Mutating a helical minibinder against the ribosomal silencing factor RsfS

Target sequence, bacterial RsfS: MPSRSLPVHERRAPHRGRRGRAELVAVREPGRGSGTDSRLLAERIARLSLEKKALDVVILDLRKITSITDFFVICTGETDVQVKAITDHIEEELEKENIRAWHREGYEYLRWVLLDYVDVVAHVFQPETRAYYSLESLWGDAEITELSDED

Starting binder sequence, 91 residues: MEEWEKIAEKALKNFGFDVEDILESLKEFMEEVKELRKENGLEEKENKTEEEKRKEAILIKQLGYKFAAENLGVSPPEALIFVMIALKYFQ

Predicted complex (target, then binder):
Amino acid sequence: MPSRSLPVHERRAPHRGRRGRAELVAVREPGRGSGTDSRLLAERIARLSLEKKALDVVILDLRKITSITDFFVICTGETDVQVKAITDHIEEELEKENIRAWHREGYEYLRWVLLDYVDVVAHVFQPETRAYYSLESLWGDAEITELSDED
Amino acid sequence: MEEWEKIAEKALKNFGFDVEDILESLKEFMEEVKELRKENGLEEKENKTEEEKRKEAILIKQLGYKFAAENLGVSPPEALIFVMIALKYFQ
Repeated sequence: MPSRSLPVHERRAPHRGRRGRAELVAVREPGRGSGTDSRLLAERIARLSLEKKALDVVILDLRKITSITDFFVICTGETDVQVKAITDHIEEELEKENIRAWHREGYEYLRWVLLDYVDVVAHVFQPETRAYYSLESLWGDAEITELSDED
Repeated sequence: MEEWEKIAEKALKNFGFDVEDILESLKEFMEEVKELRKENGLEEKENKTEEEKRKEAILIKQLGYKFAAENLGVSPPEALIFVMIALKYFQ
């Protein structure tokens, strides 16, 4: 399992020069209402992950549970190489539609990559890391949609 | 200790946070969220616009990523989960 803690003295340095707030490119959303746009984005991300053979792809509907996002998309890549491939594919295909992640974490380690699209957060896990954190269990109240190529 | 604090602390520990004074951190974070909402005209409103909701979500997550790095010593992406647990159980 990846360690969640680092020595305190190492965490004092701001390594990334974090200006994530300034890095967010304005998303072009011309007057559209909510709900349907975020659901469609979640479904798009889930489908993109399946194109790279992601496993156990689910969408958690968080709209009645939290105010900071509408959906999680959670999926699994079996190796760091596959996690990278899934992540890159999602980012590259959405960029063609002028949709850019506001925030990305975990890409250096590829055990748990988080792509924050504001209304949707994608999580790409390796299997051991996904089982350890069990995000689905934390939000047991969420409606869950499972996606597969079979439909 | 208030009931929501006990539940939130347990949820954070079950998720794997190993941080000293997690309850104090939880309280500090929620006070900062309260101030952030006040400063941005986003206090408890019945009819926030979609732009207000999106702005609030971005601001709270920005606060959470910074707070977690500076005060909890956790690496993202765990910071988002801290935020969500805090918001879910805060009463």

The site on RsfS centered on a sheet bearing Phe72, Trp102, Trp112, Leu114 and Val121, bordered by loop residues Ile68 and Trp139 and helical residues Tyr133, Leu135 and Leu138. Among these hydrophobic side chains lay the acidic Glu105, Asp116 and Asp119. The starting binder covered this surface mainly with helices 3 and 4, assisted by Phe15 of helix 1.

All structures and effects described here were computed from models of the interface, and none was measured. Each trial mutated the binder and was compared with the parent sequence, meaning the best design up to that point.

1. Ile60→Trp and Gln62→Glu, both in helix 3, were predicted to impair binding severely. Ile60 had packed against target Ile68, which the tryptophan hardly reached. Glu62 kept the contact with target Trp102 and added a hydrogen bond to His103, but the binder shifted and its Tyr65 left Trp102. A broad, rigid indole may have been a poor substitute for a compact branched side chain, although the paired mutations could not be judged separately. The parent sequence was retained.

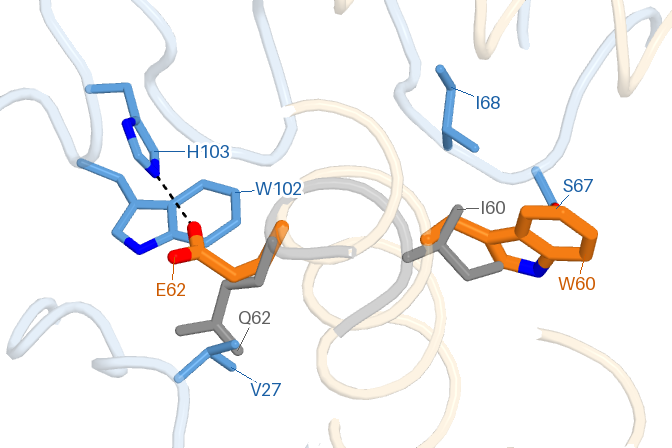
Ile60→Trp and Gln62→Glu near target Ile68, Trp102 and His103, with old side chains in gray, new ones in orange and target residues in blue. Throughout, dashed lines are the polar contacts of just the one model drawn; some don't hold up in repeat predictions, and the text doesn't count them.

2. Lys61→Thr and Tyr65→Glu in helix 3, with Leu80→Gln in helix 4, were strongly disfavored by the calculation and discarded. Lys61 had formed a salt bridge with target Asp116, hydrogen-bonded to the backbone of Ile68 and Val118, and packed against Ile68 and Trp102. The short threonine kept only the Trp102 contact. Glu65 placed a negative charge near target Glu105, while Gln80 gave up Leu80's packing on target Phe72 and Val121, gaining a hydrogen bond to Asp116. Any of these changes could have contributed.

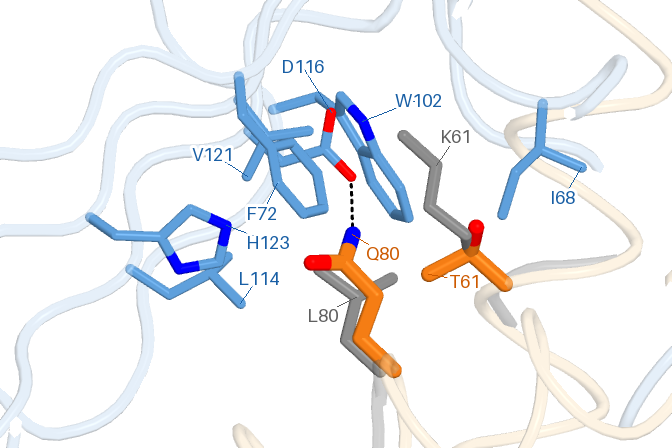
Lys61→Thr and Leu80→Gln among target Ile68, Phe72, Trp102, Leu114, Asp116 and Val121.

3. Lys61→Arg with the loop mutation Val74→Ala made the design much less likely to bind, by the model. Arginine preserved the salt bridge to target Asp116 and the hydrogen bond to the Val118 backbone, but lost the one to Ile68. Val74 had only grazed target Arg11, and alanine made no lasting contact. As the binder shifted, its Phe15 and Ile85 both lost target Leu138. Conserving the charge at position 61 had not conserved the surrounding fit, and neither mutation was kept.

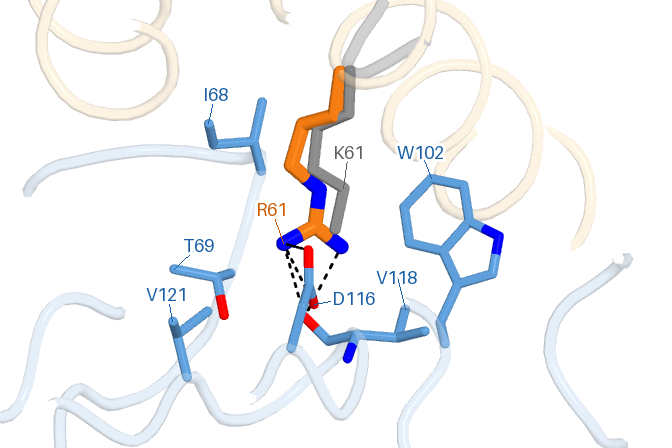
Lys61→Arg beside target Ile68, Trp102, Asp116 and Val118.

4. Pro76→Lys, near the start of helix 4, was predicted to improve binding. Proline had packed against target Glu105, whereas lysine barely met it, and binder Ile85 slipped away from target Leu138. The contacts therefore did not explain the gain. No salt bridge appeared, though replacing a rigid proline may have let the helix settle differently. This variant became the parent sequence.

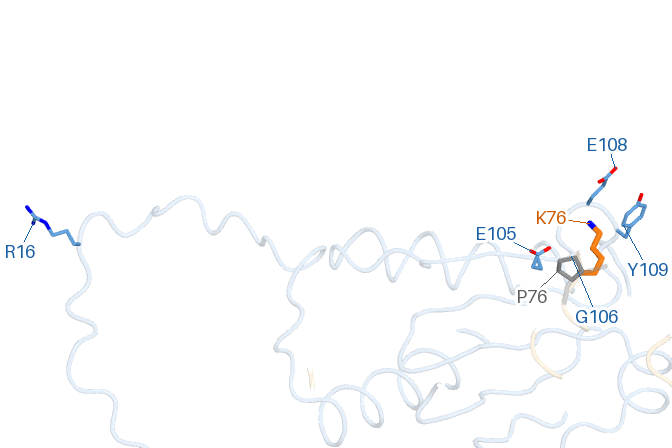
Pro76→Lys near target Glu105 and Gly106.

5. Tyr65→Lys, Met84→Ile and Ile85→Val were together predicted to be highly damaging. Lys65 lost the tyrosine's packing on target Trp102 but gained a salt bridge to Glu105 and a hydrogen bond to His103. In helix 4, Ile84 still met target Ile68, Phe72 and Trp139 but no longer reached Thr66, and Val85 lost even a marginal contact with Trp139. The new polar interactions may have been outweighed by poorer packing from the shorter, β-branched residue at 84. All three mutations were dropped.

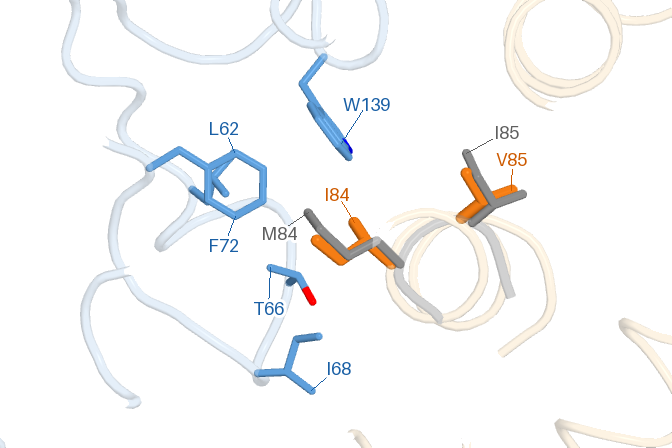
Met84→Ile and Ile85→Val near target Thr66, Ile68, Phe72 and Trp139.

6. Ile7→Lys in helix 1 and Tyr65→Asn in helix 3 were favored by the calculation, and both entered the parent sequence. Position 7 had no steady target contact before or after. Asn65 only brushed target Trp102 and His103, where tyrosine had packed, so an aromatic ring was evidently dispensable here. In the shifted pose, binder Ile81 packed on target Phe72 and Ile85 regained Leu138. The benefit may have come from this reseating of helix 4, but could not be assigned to either mutation.

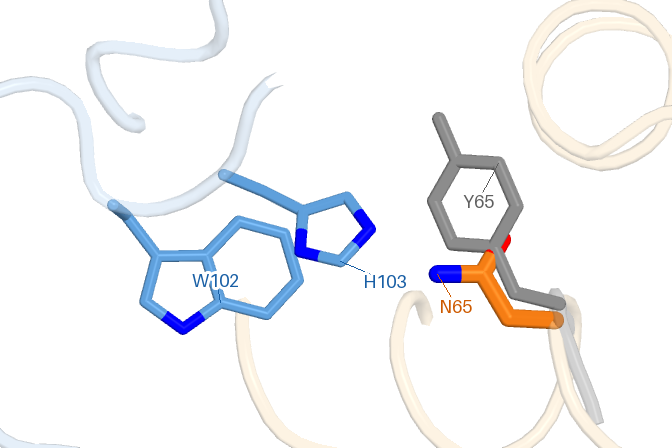
Tyr65→Asn beside target Trp102 and His103.

7. Glu28→Met, Arg54→Glu and Ile58→Val were predicted to impair binding and were not retained. Position 28, in helix 2, stayed clear of the target, and Val58 preserved the isoleucine's contacts with target Trp102 and Val118. The clearest change was the charge reversal at 54 in helix 3. Arginine had paired with target Asp119 while lying near Arg32, whereas glutamate paired with Arg32 and faced the like charge of Asp119. The result suggested that Asp119 was the more useful partner, although the other mutations may have shared the cost.

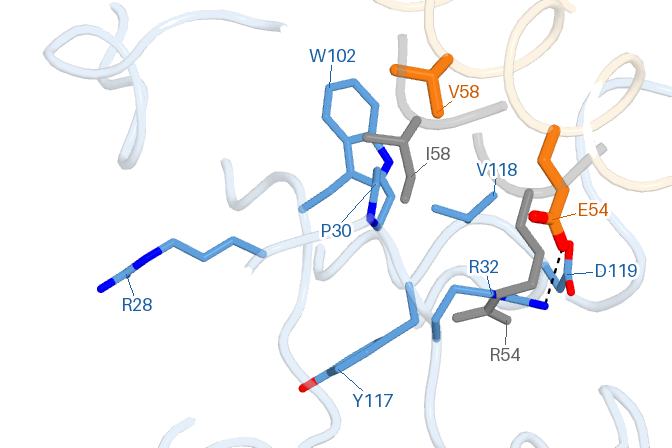
Arg54→Glu and Ile58→Val near target Arg32, Trp102, Val118 and Asp119.

8. Phe17→Tyr in a loop and Glu70→Asn in helix 3 were predicted to be tolerated, with essentially no change. Neither position held a steady contact with RsfS in either form. The pose nevertheless moved: binder Trp4 gained contacts with target Leu138 and Trp139, while Phe15 lost target Trp112 and Leu138. Such gains and losses may have roughly canceled. The parent sequence stayed as it was.

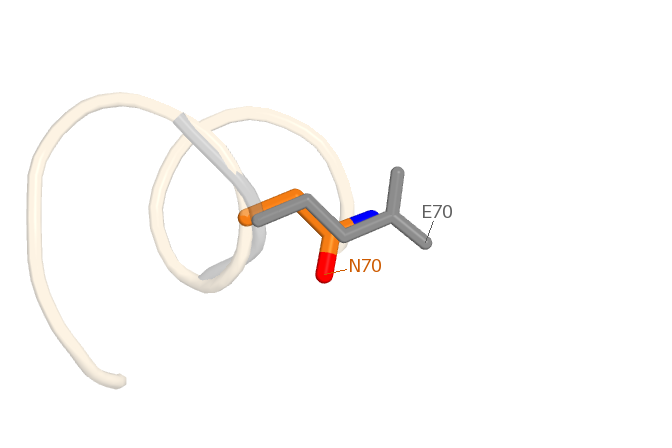
Glu70→Asn, with no target residue close enough to be drawn.

9. Asp21→Glu, Gln62→Glu and Lys88→Arg were predicted to be advantageous and were all carried forward. Position 21 in helix 2 remained off the interface, and Glu62 packed on target Trp102 as glutamine had. At the end of helix 4, Arg88 retained lysine's contact with target Ile65 and salt bridge to Asp141, but not its packing on Trp139. Elsewhere, binder Trp4 packed on target Leu138 and hydrogen-bonded to its backbone, Phe15 traded target Trp112 and Leu138 for Tyr132, and Arg54 moved away from target Arg32. These indirect changes may have supplied the gain. The acceptance of Glu62 also cast suspicion on Trp60 in trial 1, albeit in a different background.

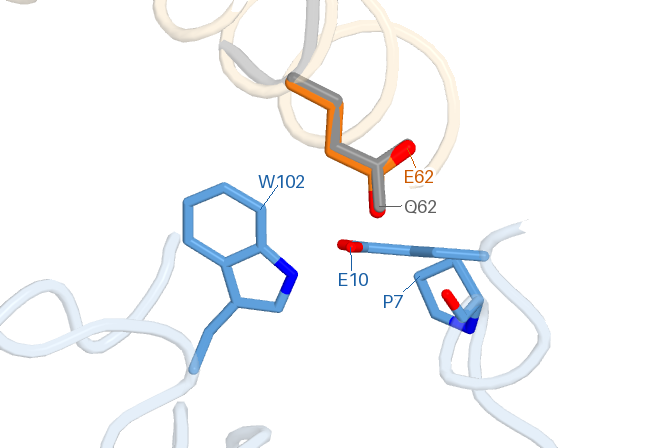
Gln62→Glu with target Pro7, Glu10 and Trp102.

10. With Phe15→Leu, Glu78→Ala and Arg88→Asn, the model made binding far less likely, and the parent sequence was kept. Leu15 touched target Trp112 and Tyr133 but lost Tyr132. Alanine could not replace Glu78's hydrogen bond and packing with target Tyr133, and the neutral Asn88 gave up the salt bridge to Asp141 and the contact with Ile65. The binder adopted a different pose, plausibly because interactions at both ends of helix 4 had been removed at once.

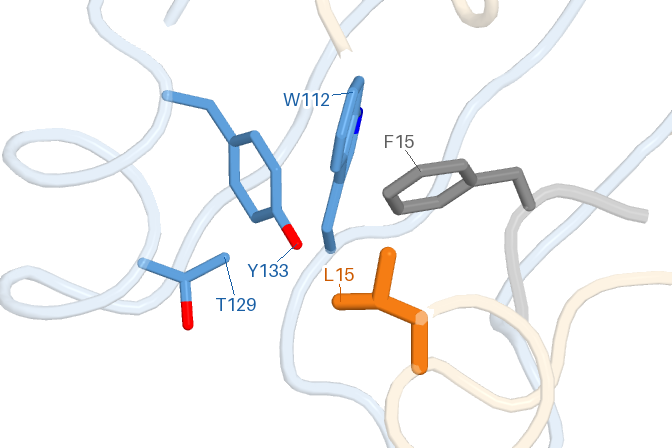
Phe15→Leu near target Trp112, Thr129 and Tyr133.

11. Met84→Phe alone was heavily disfavored by the calculation and was set aside. The ring kept methionine's contacts with target Ile68, Phe72 and Trp139 and added Thr66 and Thr69. However, binder Leu80 lost target Phe72, and Ile81 lost Tyr133. Touching more of the target at one position thus came at the expense of its neighbors. Together with trial 5, this suggested that the pocket suited a flexible, unbranched side chain better than a rigid or branched one.

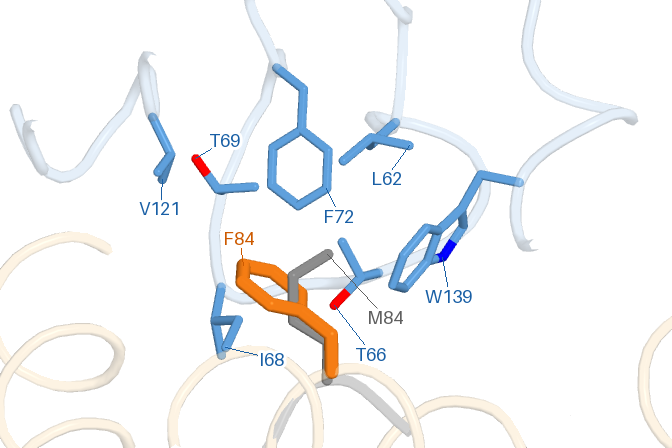
Met84→Phe among target Thr66, Ile68, Thr69, Phe72 and Trp139.

12. Glu62→Asp left predicted binding about the same and was not adopted. The shorter acid still packed against target Trp102, as glutamine and glutamate had. This helix 3 contact apparently depended little on the exact length of the side chain.

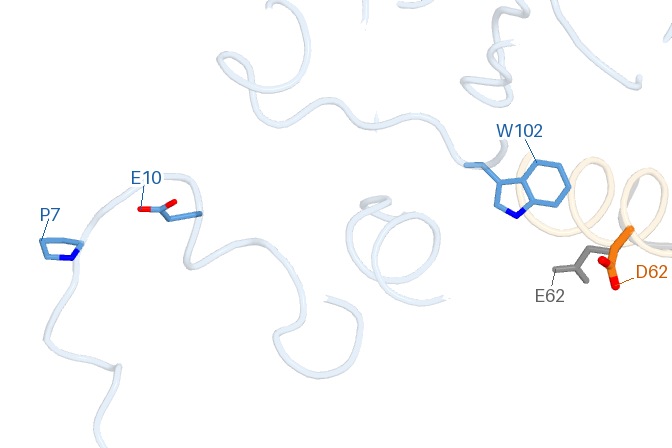
Glu62→Asp with target Pro7, Glu10 and Trp102.

13. Lys61→Arg, this time alone, was predicted to impair binding, so lysine remained. Arginine kept the salt bridge to target Asp116 and the hydrogen bonds to the Ile68 and Val118 backbone, but packed on Val118 in place of Asp116. The binder shifted, its Phe15 losing target Tyr132 and its Ile81 losing Tyr133, despite new contacts from Pro77 and Glu78. The broad guanidinium group probably fitted this enclosed position less well than lysine's compact amino group.

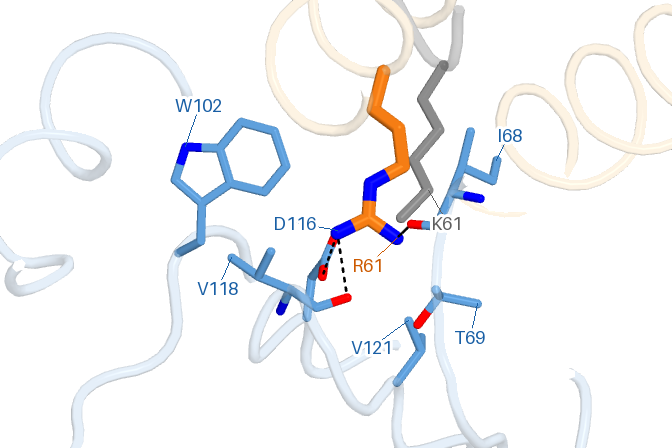
Lys61→Arg among target Ile68, Trp102, Asp116 and Val118.

14. Trp4→Phe in helix 1 and Glu78→Asp in helix 4 were predicted to do severe damage and were discarded. Phenylalanine, which lacks the indole NH, lost the hydrogen bond to the backbone of target Leu138 as well as the packing on Leu138 and Trp139. Aspartate, one methylene shorter than glutamate, no longer reached target Tyr133 and only grazed Trp112. Each seemingly conservative mutation had removed a specific interaction, though their shares of the loss were unresolved.

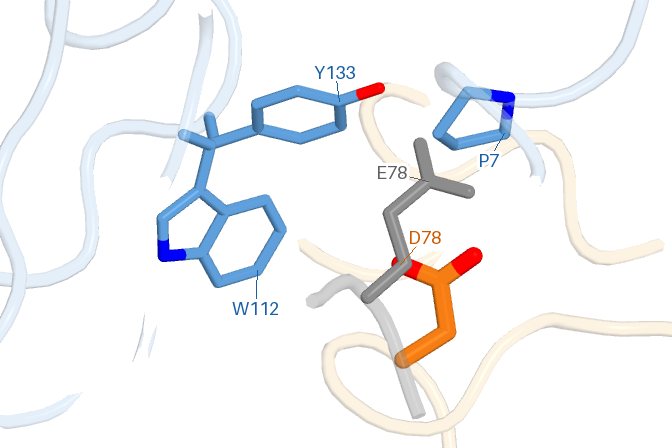
Glu78→Asp near target Trp112 and Tyr133.

15. Lys76→Asn was neither favored nor disfavored by the calculation, and the parent sequence stood. Lysine had by now come to pack on target Glu105; asparagine did likewise and added a hydrogen bond, while binder Pro77 gained target Leu114. A positive charge was therefore apparently unnecessary here, consistent with the gain in trial 4 having come from the removal of proline.

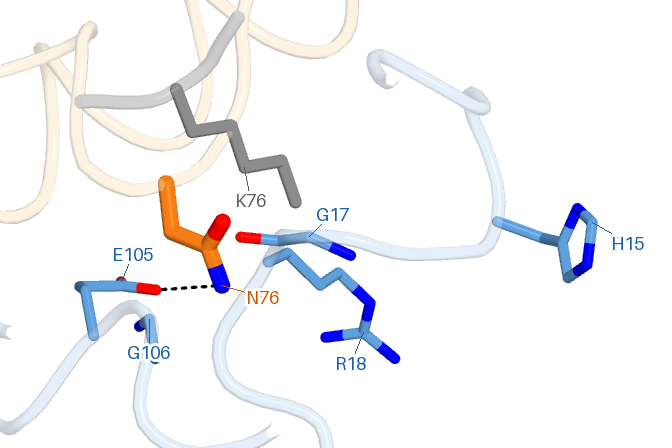
Lys76→Asn near target Glu105 and Gly106.

The best design was that of trial 9, which carried Ile7→Lys, Asp21→Glu, Gln62→Glu, Tyr65→Asn, Pro76→Lys and Lys88→Arg. It was predicted to bind far better than the starting design, with a confidently modeled interface.

Final binder sequence: MEEWEKKAEKALKNFGFDVEEILESLKEFMEEVKELRKENGLEEKENKTEEEKRKEAILIKELGNKFAAENLGVSKPEALIFVMIALRYFQ

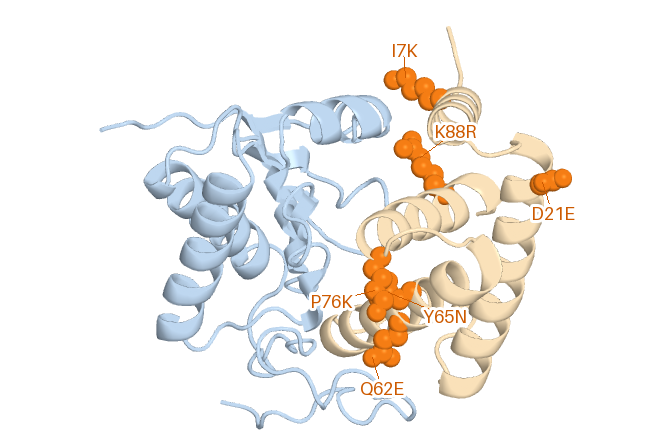
The final complex, with the target in pale blue, the binder in pale orange and side chains that differ from the start as orange spheres.

Overall, the predictions favored a binder that laid aliphatic side chains from helix 4 across the hydrophobic face of RsfS: Leu80 on target Phe72, Leu114 and Val121, Ile81 on Trp112, Tyr133 and Leu135, and a flexible Met84 among Ile68, Phe72 and Trp139. Helix 3 added Ile58 against target Trp102 and Ile60 against Ile68, and placed Lys61 between target Asp116 and the neighboring loop backbones. Single mutations supported methionine over phenylalanine at 84, lysine over arginine at 61, and lysine over proline at 76.

Around this center, on the less direct evidence of combined mutations, the models favored positive residues at binder positions 54 and 88 opposite target Asp119 and Asp141, a glutamate at 78 long enough to reach Tyr133, tryptophan at 4 against Leu138, and phenylalanine at 15 against Tyr132 and Tyr133. Positions 62, 65 and 76 accepted small polar side chains. The changes to avoid, by these predictions, were added bulk at 60, 61 or 84, a polar residue at 80, reversed charge at 54, and shortening the side chains that reached polar partners from 61, 78 and 88.